# Recognition of a filamentous hemagglutinin domain by a nanobody

The target was a filamentous hemagglutinin N-terminal domain-containing protein from Arcobacteraceae.

Target sequence: MFFNHEYKNQFRILKGGLVSLVVASNLYGAPTGGTVVSGTATINQNGNTTNINQSSNKAIINWQDFSIKSNETVNFNQPNANSITLNRVIGNEKSIIDGALNANGQVWLVNSNGVLFGKNAKVNTAGI

Starting nanobody, numbered sequentially along the chain: QVQLVESGGGLVQAGDSLRLSCAASGRTFSTLAMGWFRQALGKEREFVAVILVPFDETYYTDSVKGRFTISRDNAKNTVYLQMNSLKPEDTAVYYCARTRRDPRVFFITEEDFPYWGQGTQVTVSS

Folding the sequences together gives this model.
């Protein structure tokens, strides 16, 4: 595995005590801690892909963190183009969108800590 | 095109209240998110408050939470910002903003609000 700057930095600090691989898998990638608090939806994560399957026209999902690494994909599958998913980040990290976000309806993200778009971000929402 | 006009700004003393209004005119439409931003002299424009109509929810930047209240009157096509317990740090030009009719992705950033008013000055003296 090729080490990048983050690995080396984490490795130095923690090697005087390193746990970087486990920590890096949870650092700021993949939306985590999702809970549907209104409407009807399921959240399934498999590898680098998160699928949110929403059957109600509107849904609210609370997240501990909502970020998408450059090699990750988040798919919102909604009943129609006018459907809305409101994603509320209740944790303390800003959202870094550097991967793919796909939806067939509207996707709203509220994070009081901020939202940042990386150069690799691909936001694809279907309007019909 | 929708046109947004802010009113209600002015010079007040710390601890005072002001209510800003933002009226929409011209070709209007149902707006799903309406918000307030502000820009202090020499600073970048910052988010203040937003109302998310489909969810009946409001969000505020931390420095105004508990002091400011965003609300709307659909019959008048107007959004309000009630500003209580004003501080000198609240001195800025206040802008109202609205999303397009059908936002596909909404993050609370300036880019998600294509429609802006001209701004109204609020000055809070100590």
């Amino acid at each position: 595995m090729f080490f990048n700057h983050e690995y080396k930095n984490q490795f130095r600090i923690l090697k005087g005590g390193l746990v970087s691989l486990v920590v890096a898998s949870n650092l700021y990638g993949a939306p985590t801690g999702g809970t549907v608090v209104s409407g009807t939806a399921t959240i399934n994560q498999n590898g680098n892909t998160t699928n949110i399957n929403q059957s109600s026209n509107k849904a609210i999902i609370n997240w501990q963190d909502f970020s998408i690494k450059s090699n990750e994909t988040v798919n919102f599958n909604q009943p129609n183009a006018n459907s809305i998913t409101l994603n509320r980040v209740i944790g303390n990290e800003k959202s870094i969108i550097d991967g793919a976000l796909n939806a067939n309806g509207q996707v709203w993200l509220v994070n009081s800590n901020g939202v940042l778009f990386g150069k690799n971000a691909k936001v694809n929402t279907a309007g019909i | 095109q929708v046109q947004l006009v802010e009113s209600g700004g002015g010079l007040v003393q710390a601890g005072d209240s002001l209510r800003l209004s933002c009226a929409a005119s011209g070709r209007t439409f149902s707006t799903l998110a309406m918000g307030w931003f502000r820009q202090a002299l020499g600073k970048e424009r910052e988010f203040v408050a937003v109302i998310l109509v489909p969810f009946d929810e409001t969000y505020y930047t931390d420095s105004v939470k508990g002091r400011f209240t965003i609300s709307r009157d659909n019959a008048k096509n107007t959004v309000y910002l009630q500003m209580n317990s004003l501080k000198p740090e609240d001195t800025a030009v206040y802008y109202c903003a609205r999303t397009r009719r059908d936002p596909r992705v909404f993050f609370i950033t300036e880019e998600d609000f294509p429609y802006w008013g001209q701004g109204t000055q609020v000055t809070v003296s100590s």

Computation, not experiment, underlies every structure and every effect on binding described here.

## CDR2 and the target's strands

Once F55W was made in the nanobody, the predicted interaction with the target was undermined. In the starting design, F55 of CDR2 lay against target K58, I60, I84, L86 and W108, a largely hydrophobic patch spread over several strands. Tryptophan kept most of these partners but lost K58, and the neighbouring binder P54 came away from target W108. The larger ring probably fitted the patch only by disturbing the loop that carried it. The starting design remained the current lead.

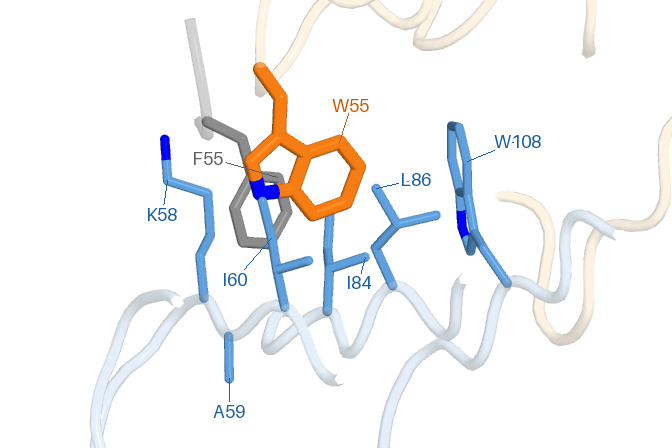
F55W with target K58, I60, I84, L86 and W108, showing the old side chain in gray, the new one in orange and the target's residues in blue. These views use one predicted model apiece and draw its polar contacts as dashes; some don't hold up in repeat predictions, and the text doesn't count them.

When F55Y went ahead, the current lead was predicted to be by far the better binder. The variant could not be placed reliably on the target, so its contacts were unknown. Tyrosine adds only a hydroxyl to phenylalanine, but that group needs both room and a hydrogen-bond partner, and the patch around target I60, I84 and L86 may have offered neither.

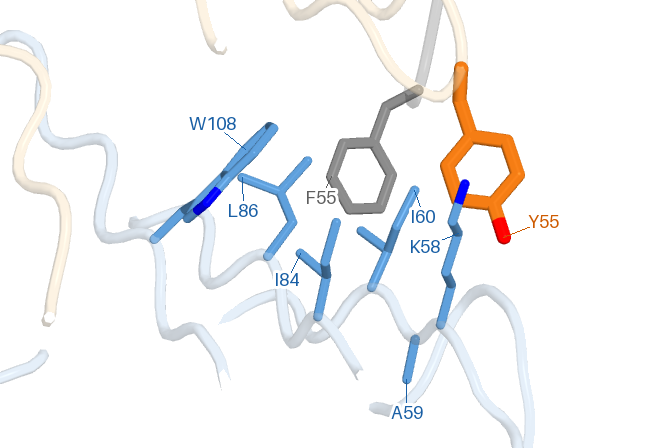
F55Y with target K58, I60, I84, L86 and W108.

The E57W design was expected to show much weaker binding than the current lead. Binder E57, also in CDR2, had formed a salt bridge with target R88, and with tryptophan in its place no dependable model of the complex emerged. An indole can stack against arginine but cannot supply an opposite charge, so loss of the ion pair was a plausible cause.

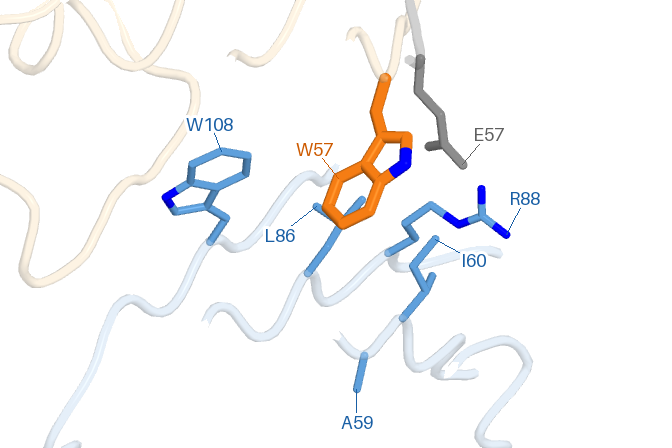
E57W with target I60, L86, R88 and W108.

## Side chains across CDR2 and CDR3

With P54D+F107G in place, the computed interaction was severely undermined, and the binding geometry became uncertain. Binder P54 had rested on target I84 and W108 while its backbone hydrogen-bonded to target K58. Binder F107, in CDR3, had covered target L109, V115 and F117. One mutation brought a charge to a nonpolar surface, the other removed a side chain, and both could have loosened their loops. Their shares in the result could not be separated.

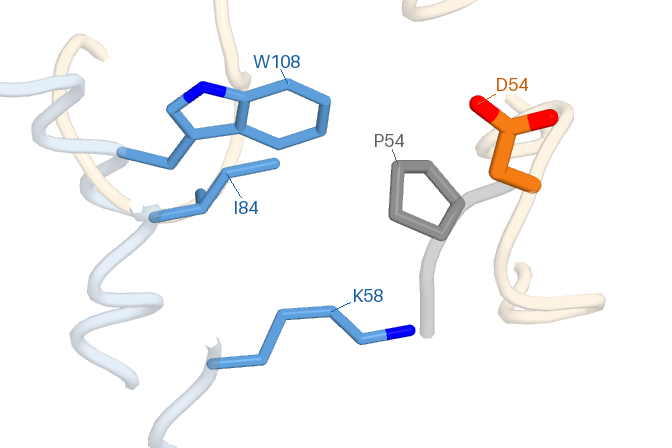
P54D, laid onto the earlier design's pose, with target K58, I84 and W108.

When F55I was introduced, the current lead remained much the better binder in the prediction. No trustworthy pose was found, although isoleucine preserved the hydrophobic character of this CDR2 position. Its short, branched side chain probably could not span the surface from target K58 to W108 as a flat ring did. Taken with the tryptophan and tyrosine designs, this suggested a site sensitive to size and shape as well as polarity.

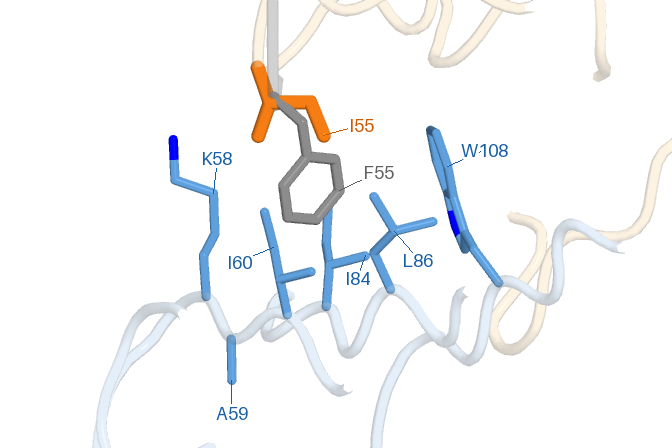
F55I, laid onto the earlier design's pose, with target K58, I60, I84, L86 and W108.

The F107T design was predicted to bind more strongly than the current lead. Threonine at this CDR3 position still touched target V115 and F117 but gave up L109, and the nanobody shifted on the target. A lost contact would hardly explain a gain, but the smaller side chain may have let the interface as a whole settle more favourably. Threonine also suits an extended backbone, and the adjacent binder F106 had been paired with a target strand. This design became the current lead.

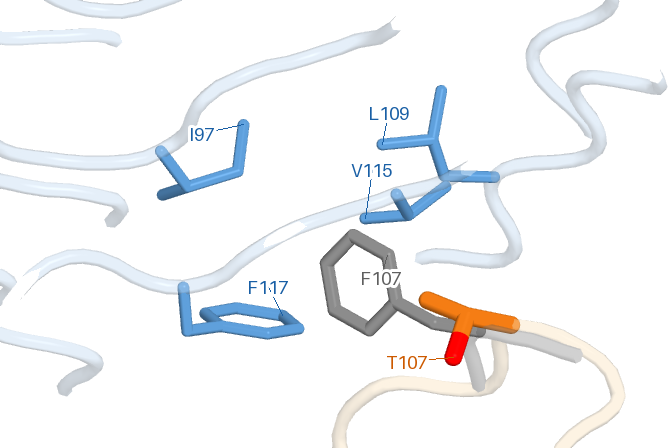
F107T with target I97, L109, V115 and F117.

Once L52M+E57W was made in CDR2, the modelled interaction was greatly weakened, leaving no well-defined complex. Binder L52 had leaned on target L86 and W108, and binder E57 had paired with target R88. Because E57W alone had fared similarly in the starting design, it could have accounted for this result, and little could be learned about methionine at position 52.

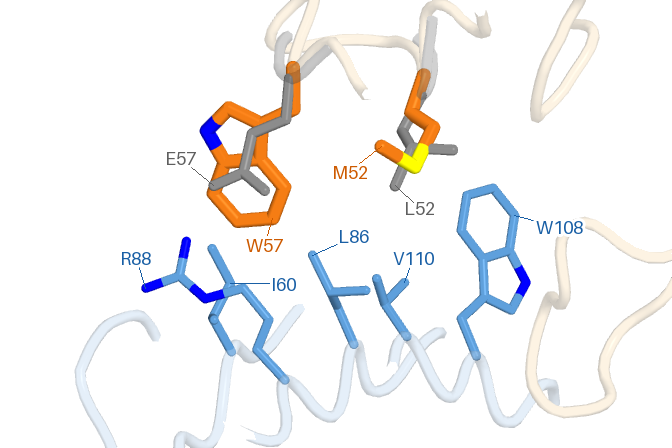
L52M+E57W, laid onto the earlier design's pose, with target I60, L86, R88, W108 and V110.

## CDR1 and the length of CDR3

When L32P+V105I went ahead, the current lead was outperformed in predicted binding. In the shifted pose, binder L32 of CDR1 had lacked a lasting contact, and binder V105 of CDR3 had only grazed target L101, V107, F117 and V123. Now P32 sat against target W108, and I105 against target V123 and T125. Proline may have steadied CDR1, while isoleucine's extra carbon may have closed a gap, but neither mutation was tested alone. Both were carried forward with F107T.

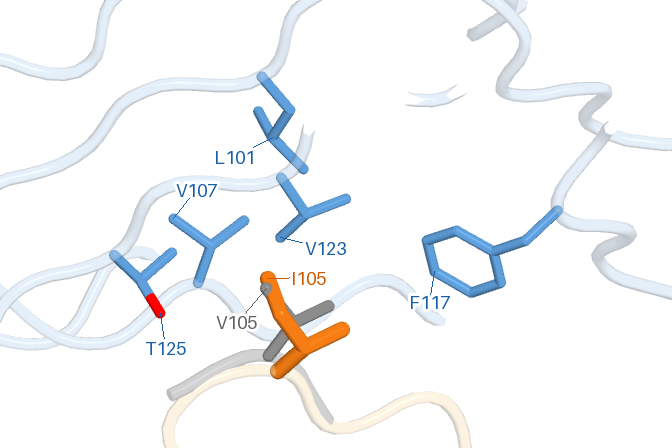
V105I with target L101, V107, F117, V123 and T125.

The P114A design was expected to bind more weakly than the current lead. Neither proline nor alanine at this position, near the end of CDR3, was in regular contact with the target, so the contacts did not explain the result. Proline restricts the backbone and may have helped to hold the loop in shape. It was retained.

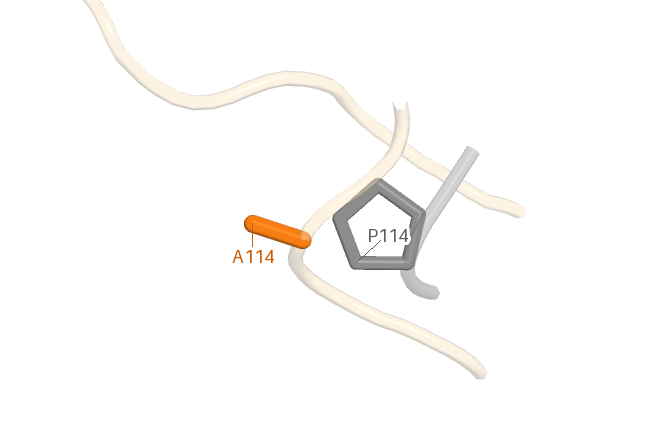
P114A, with no target residue near enough to be drawn.

Once D112S was made, the predicted interaction was strengthened. Binder position 112, in CDR3, made no persistent contact with the target before or after. Elsewhere in that loop, however, P103 gained packing against target Q106, and R104 against target T125. Exchanging a charge for a small neutral side chain may have adjusted the loop from a distance. D112S joined the earlier mutations in the current lead.

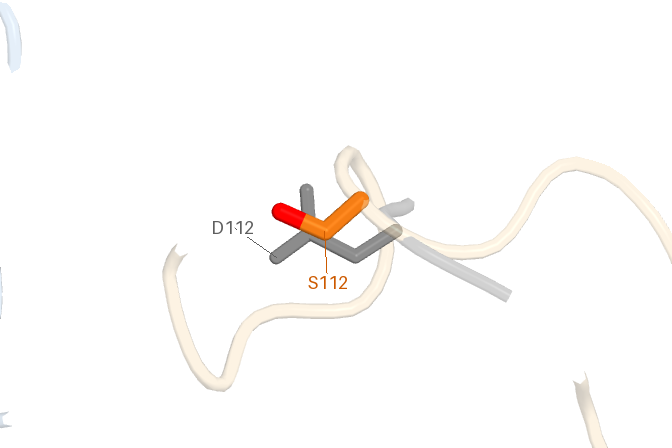
D112S, with no target residue near enough to be drawn.

## The CDR3 strand pairing and the surface around target W108

When R104T+I108D was introduced into CDR3, the current lead was computed to be the better binder. Binder R104 had made a main-chain hydrogen bond with target V107, and had both touched target T125 and bonded to its backbone. Threonine kept the V107 pairing, formed hydrogen bonds with T125 and also reached target A126. Binder D108 stayed against target V110, as isoleucine had, and added a bond to the backbone of target N111. Meanwhile binder I105 traded target T125 for F117, and binder P103 left target Q106. The new hydrogen bonds may not have repaid the altered packing or the cost of a carboxylate beside valine, though neither mutation could be singled out.

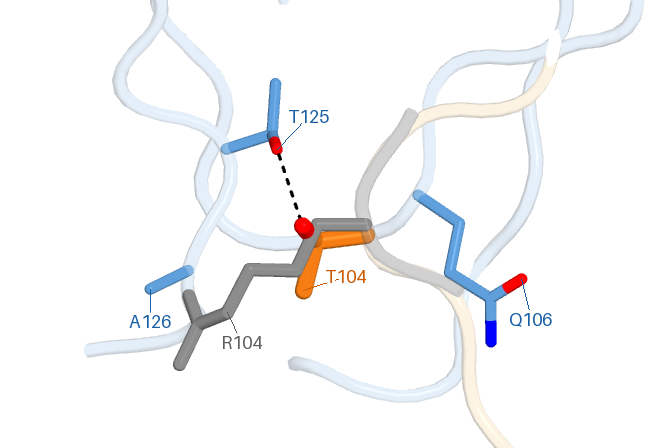
R104T with target Q106, T125 and A126.

The L52I design was predicted to show weaker binding than the current lead. Leucine in CDR2 had bridged target L86 and W108, whereas isoleucine reached only W108. Binder A33 gained a contact with that tryptophan, but binder F55 lost its own, and binder P103 parted from target Q106. Moving the side-chain branch closer to the backbone apparently shortened its reach and unsettled the surrounding packing.

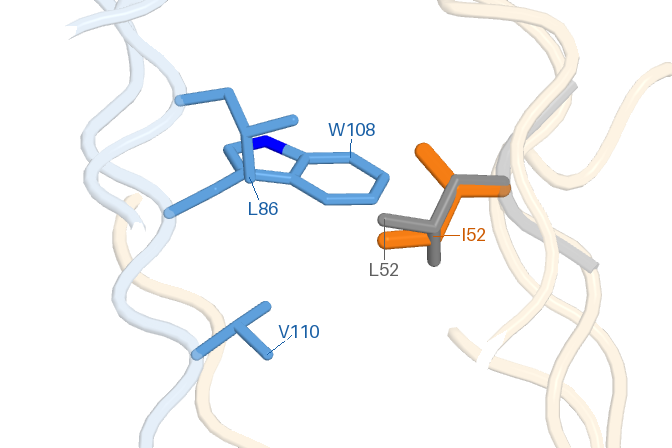
L52I with target L86, W108 and V110.

With L52D+R104G in place, the modelled interaction was sharply undermined. Aspartate in CDR2 still touched target W108 but no longer L86. Glycine in CDR3 preserved the main-chain bond to target V107, which needs no side chain, but lost the contacts with target T125. Binder I105 again moved from target T125 to F117. A charge on a hydrophobic surface and a more flexible CDR3 were both plausible costs, and this design did not distinguish them.

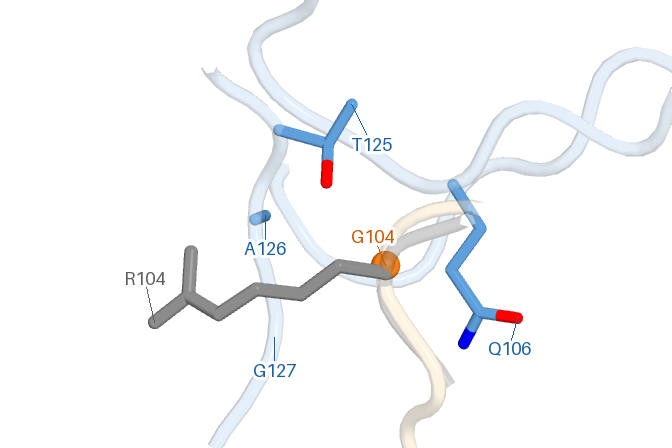
R104G with target Q106, T125, A126 and G127.

When P32L+I108Y went ahead, the current lead was expected to be the better binder by a wide margin. The restored leucine in CDR1 touched target W108 as proline had, and binder A33 joined it there. Tyrosine in CDR3 kept the contact with target V110 and added a hydrogen bond to the backbone of target S112. These contacts did not account for the large decline. Loss of proline's rigidity or crowding by tyrosine might have contributed.

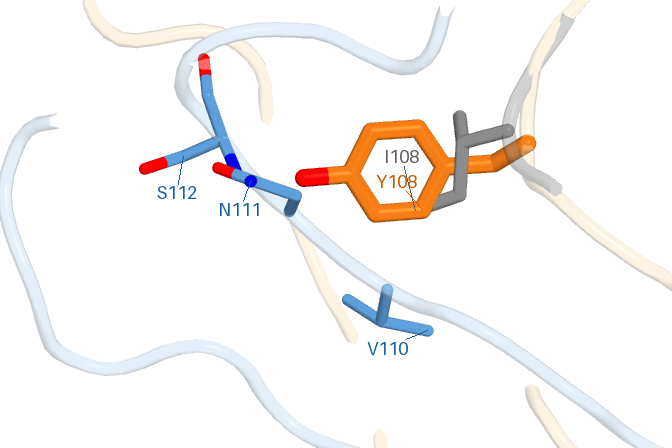
I108Y, with the old binder laid onto the new pose, beside target V110, N111 and S112.

## The partners of target Q106, W108 and R88

The D102I design was predicted to bind on par with the current lead. Binder D102, in CDR3, had hydrogen-bonded to target Q106, and isoleucine lay against the same residue instead. Glutamine offers both a polar amide and a short hydrocarbon stem, so one kind of contact may have compensated for the other. The mutation was not carried forward.

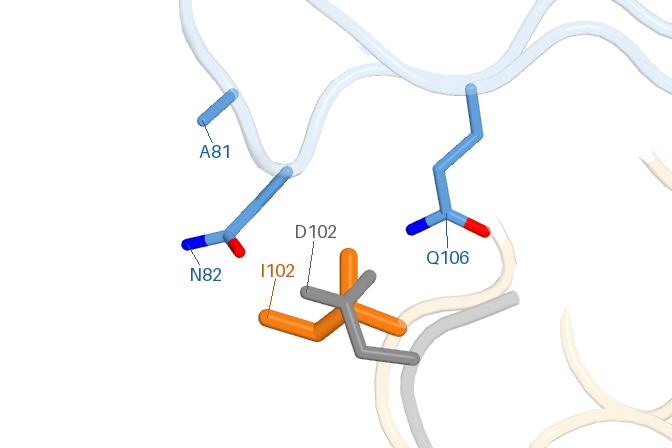
D102I with target A81, N82 and Q106.

Once P32W was made, the computed interaction was preserved at about the level of the current lead. Despite its size, tryptophan in CDR1 only brushed target W108, where proline had made firmer contact. The adjacent binder A33 came to rest on W108 and perhaps made up the difference. Proline therefore did not appear essential here, although the current lead kept it.

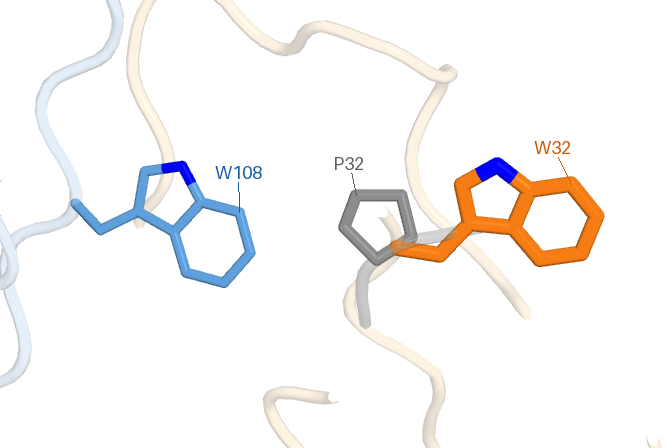
P32W with target W108.

When E57G was introduced, the current lead was predicted to be much the better binder. The salt bridge from CDR2 to target R88 disappeared, glycine made no lasting contact in its place, and binder P103 lost its contact with target Q106. Since both a very large and a very small replacement had fared badly, the missing charge was the simplest shared explanation, though glycine may also have loosened the loop.

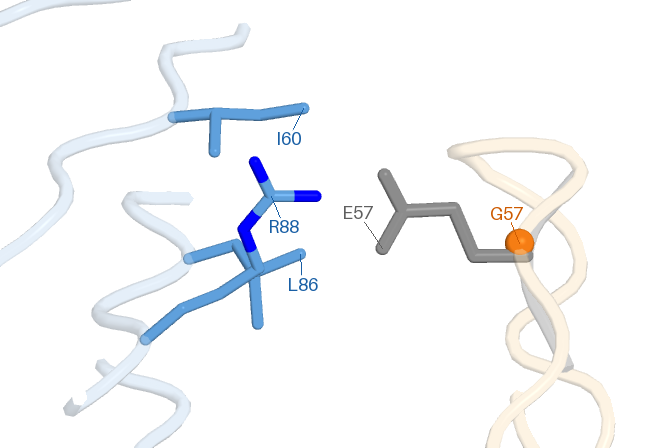
E57G with target I60, L86 and R88.

## The interface as a whole

The best design carried L32P+V105I+F107T+D112S. It was predicted to bind far better than the starting nanobody, and its interface was modelled with confidence.

Final sequence: QVQLVESGGGLVQAGDSLRLSCAASGRTFSTPAMGWFRQALGKEREFVAVILVPFDETYYTDSVKGRFTISRDNAKNTVYLQMNSLKPEDTAVYYCARTRRDPRIFTITEESFPYWGQGTQVTVSS

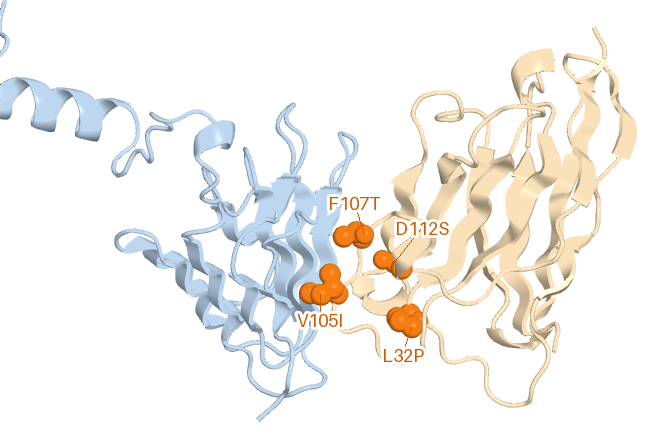
The whole final complex, with the target in pale blue, the binder in pale orange and the side chains that differ from the start as orange spheres.

The predictions favoured a binder that covered the hydrophobic surface around target I60, I84, L86 and W108 with closely fitted CDR2 side chains. That meant phenylalanine at binder position 55 and leucine at 52, with P54 packed alongside and glutamate at 57 to meet target R88. Even conservative changes at 52 and 55 were disfavoured, as was removing the charge at 57. In CDR1, proline at 32 added packing on target W108, though tryptophan served about as well.

In CDR3, the favoured arrangement paired the backbone of binder R104 and F106 with target V107 and L109. Isoleucines at binder positions 105 and 108 supplied nonpolar packing, and threonine was preferred to phenylalanine at 107. Position 102 accepted aspartate or isoleucine. Away from direct contact, the predictions preferred serine to aspartate at 112 and proline to alanine at 114. They also argued against aspartate at 52, 54 or 108, glycine at 104 or 107, threonine at 104 and tyrosine at 108, although each of these was seen only alongside another mutation. Overall, they favoured close fit and the retained salt bridge over added bulk or extra hydrogen bonds.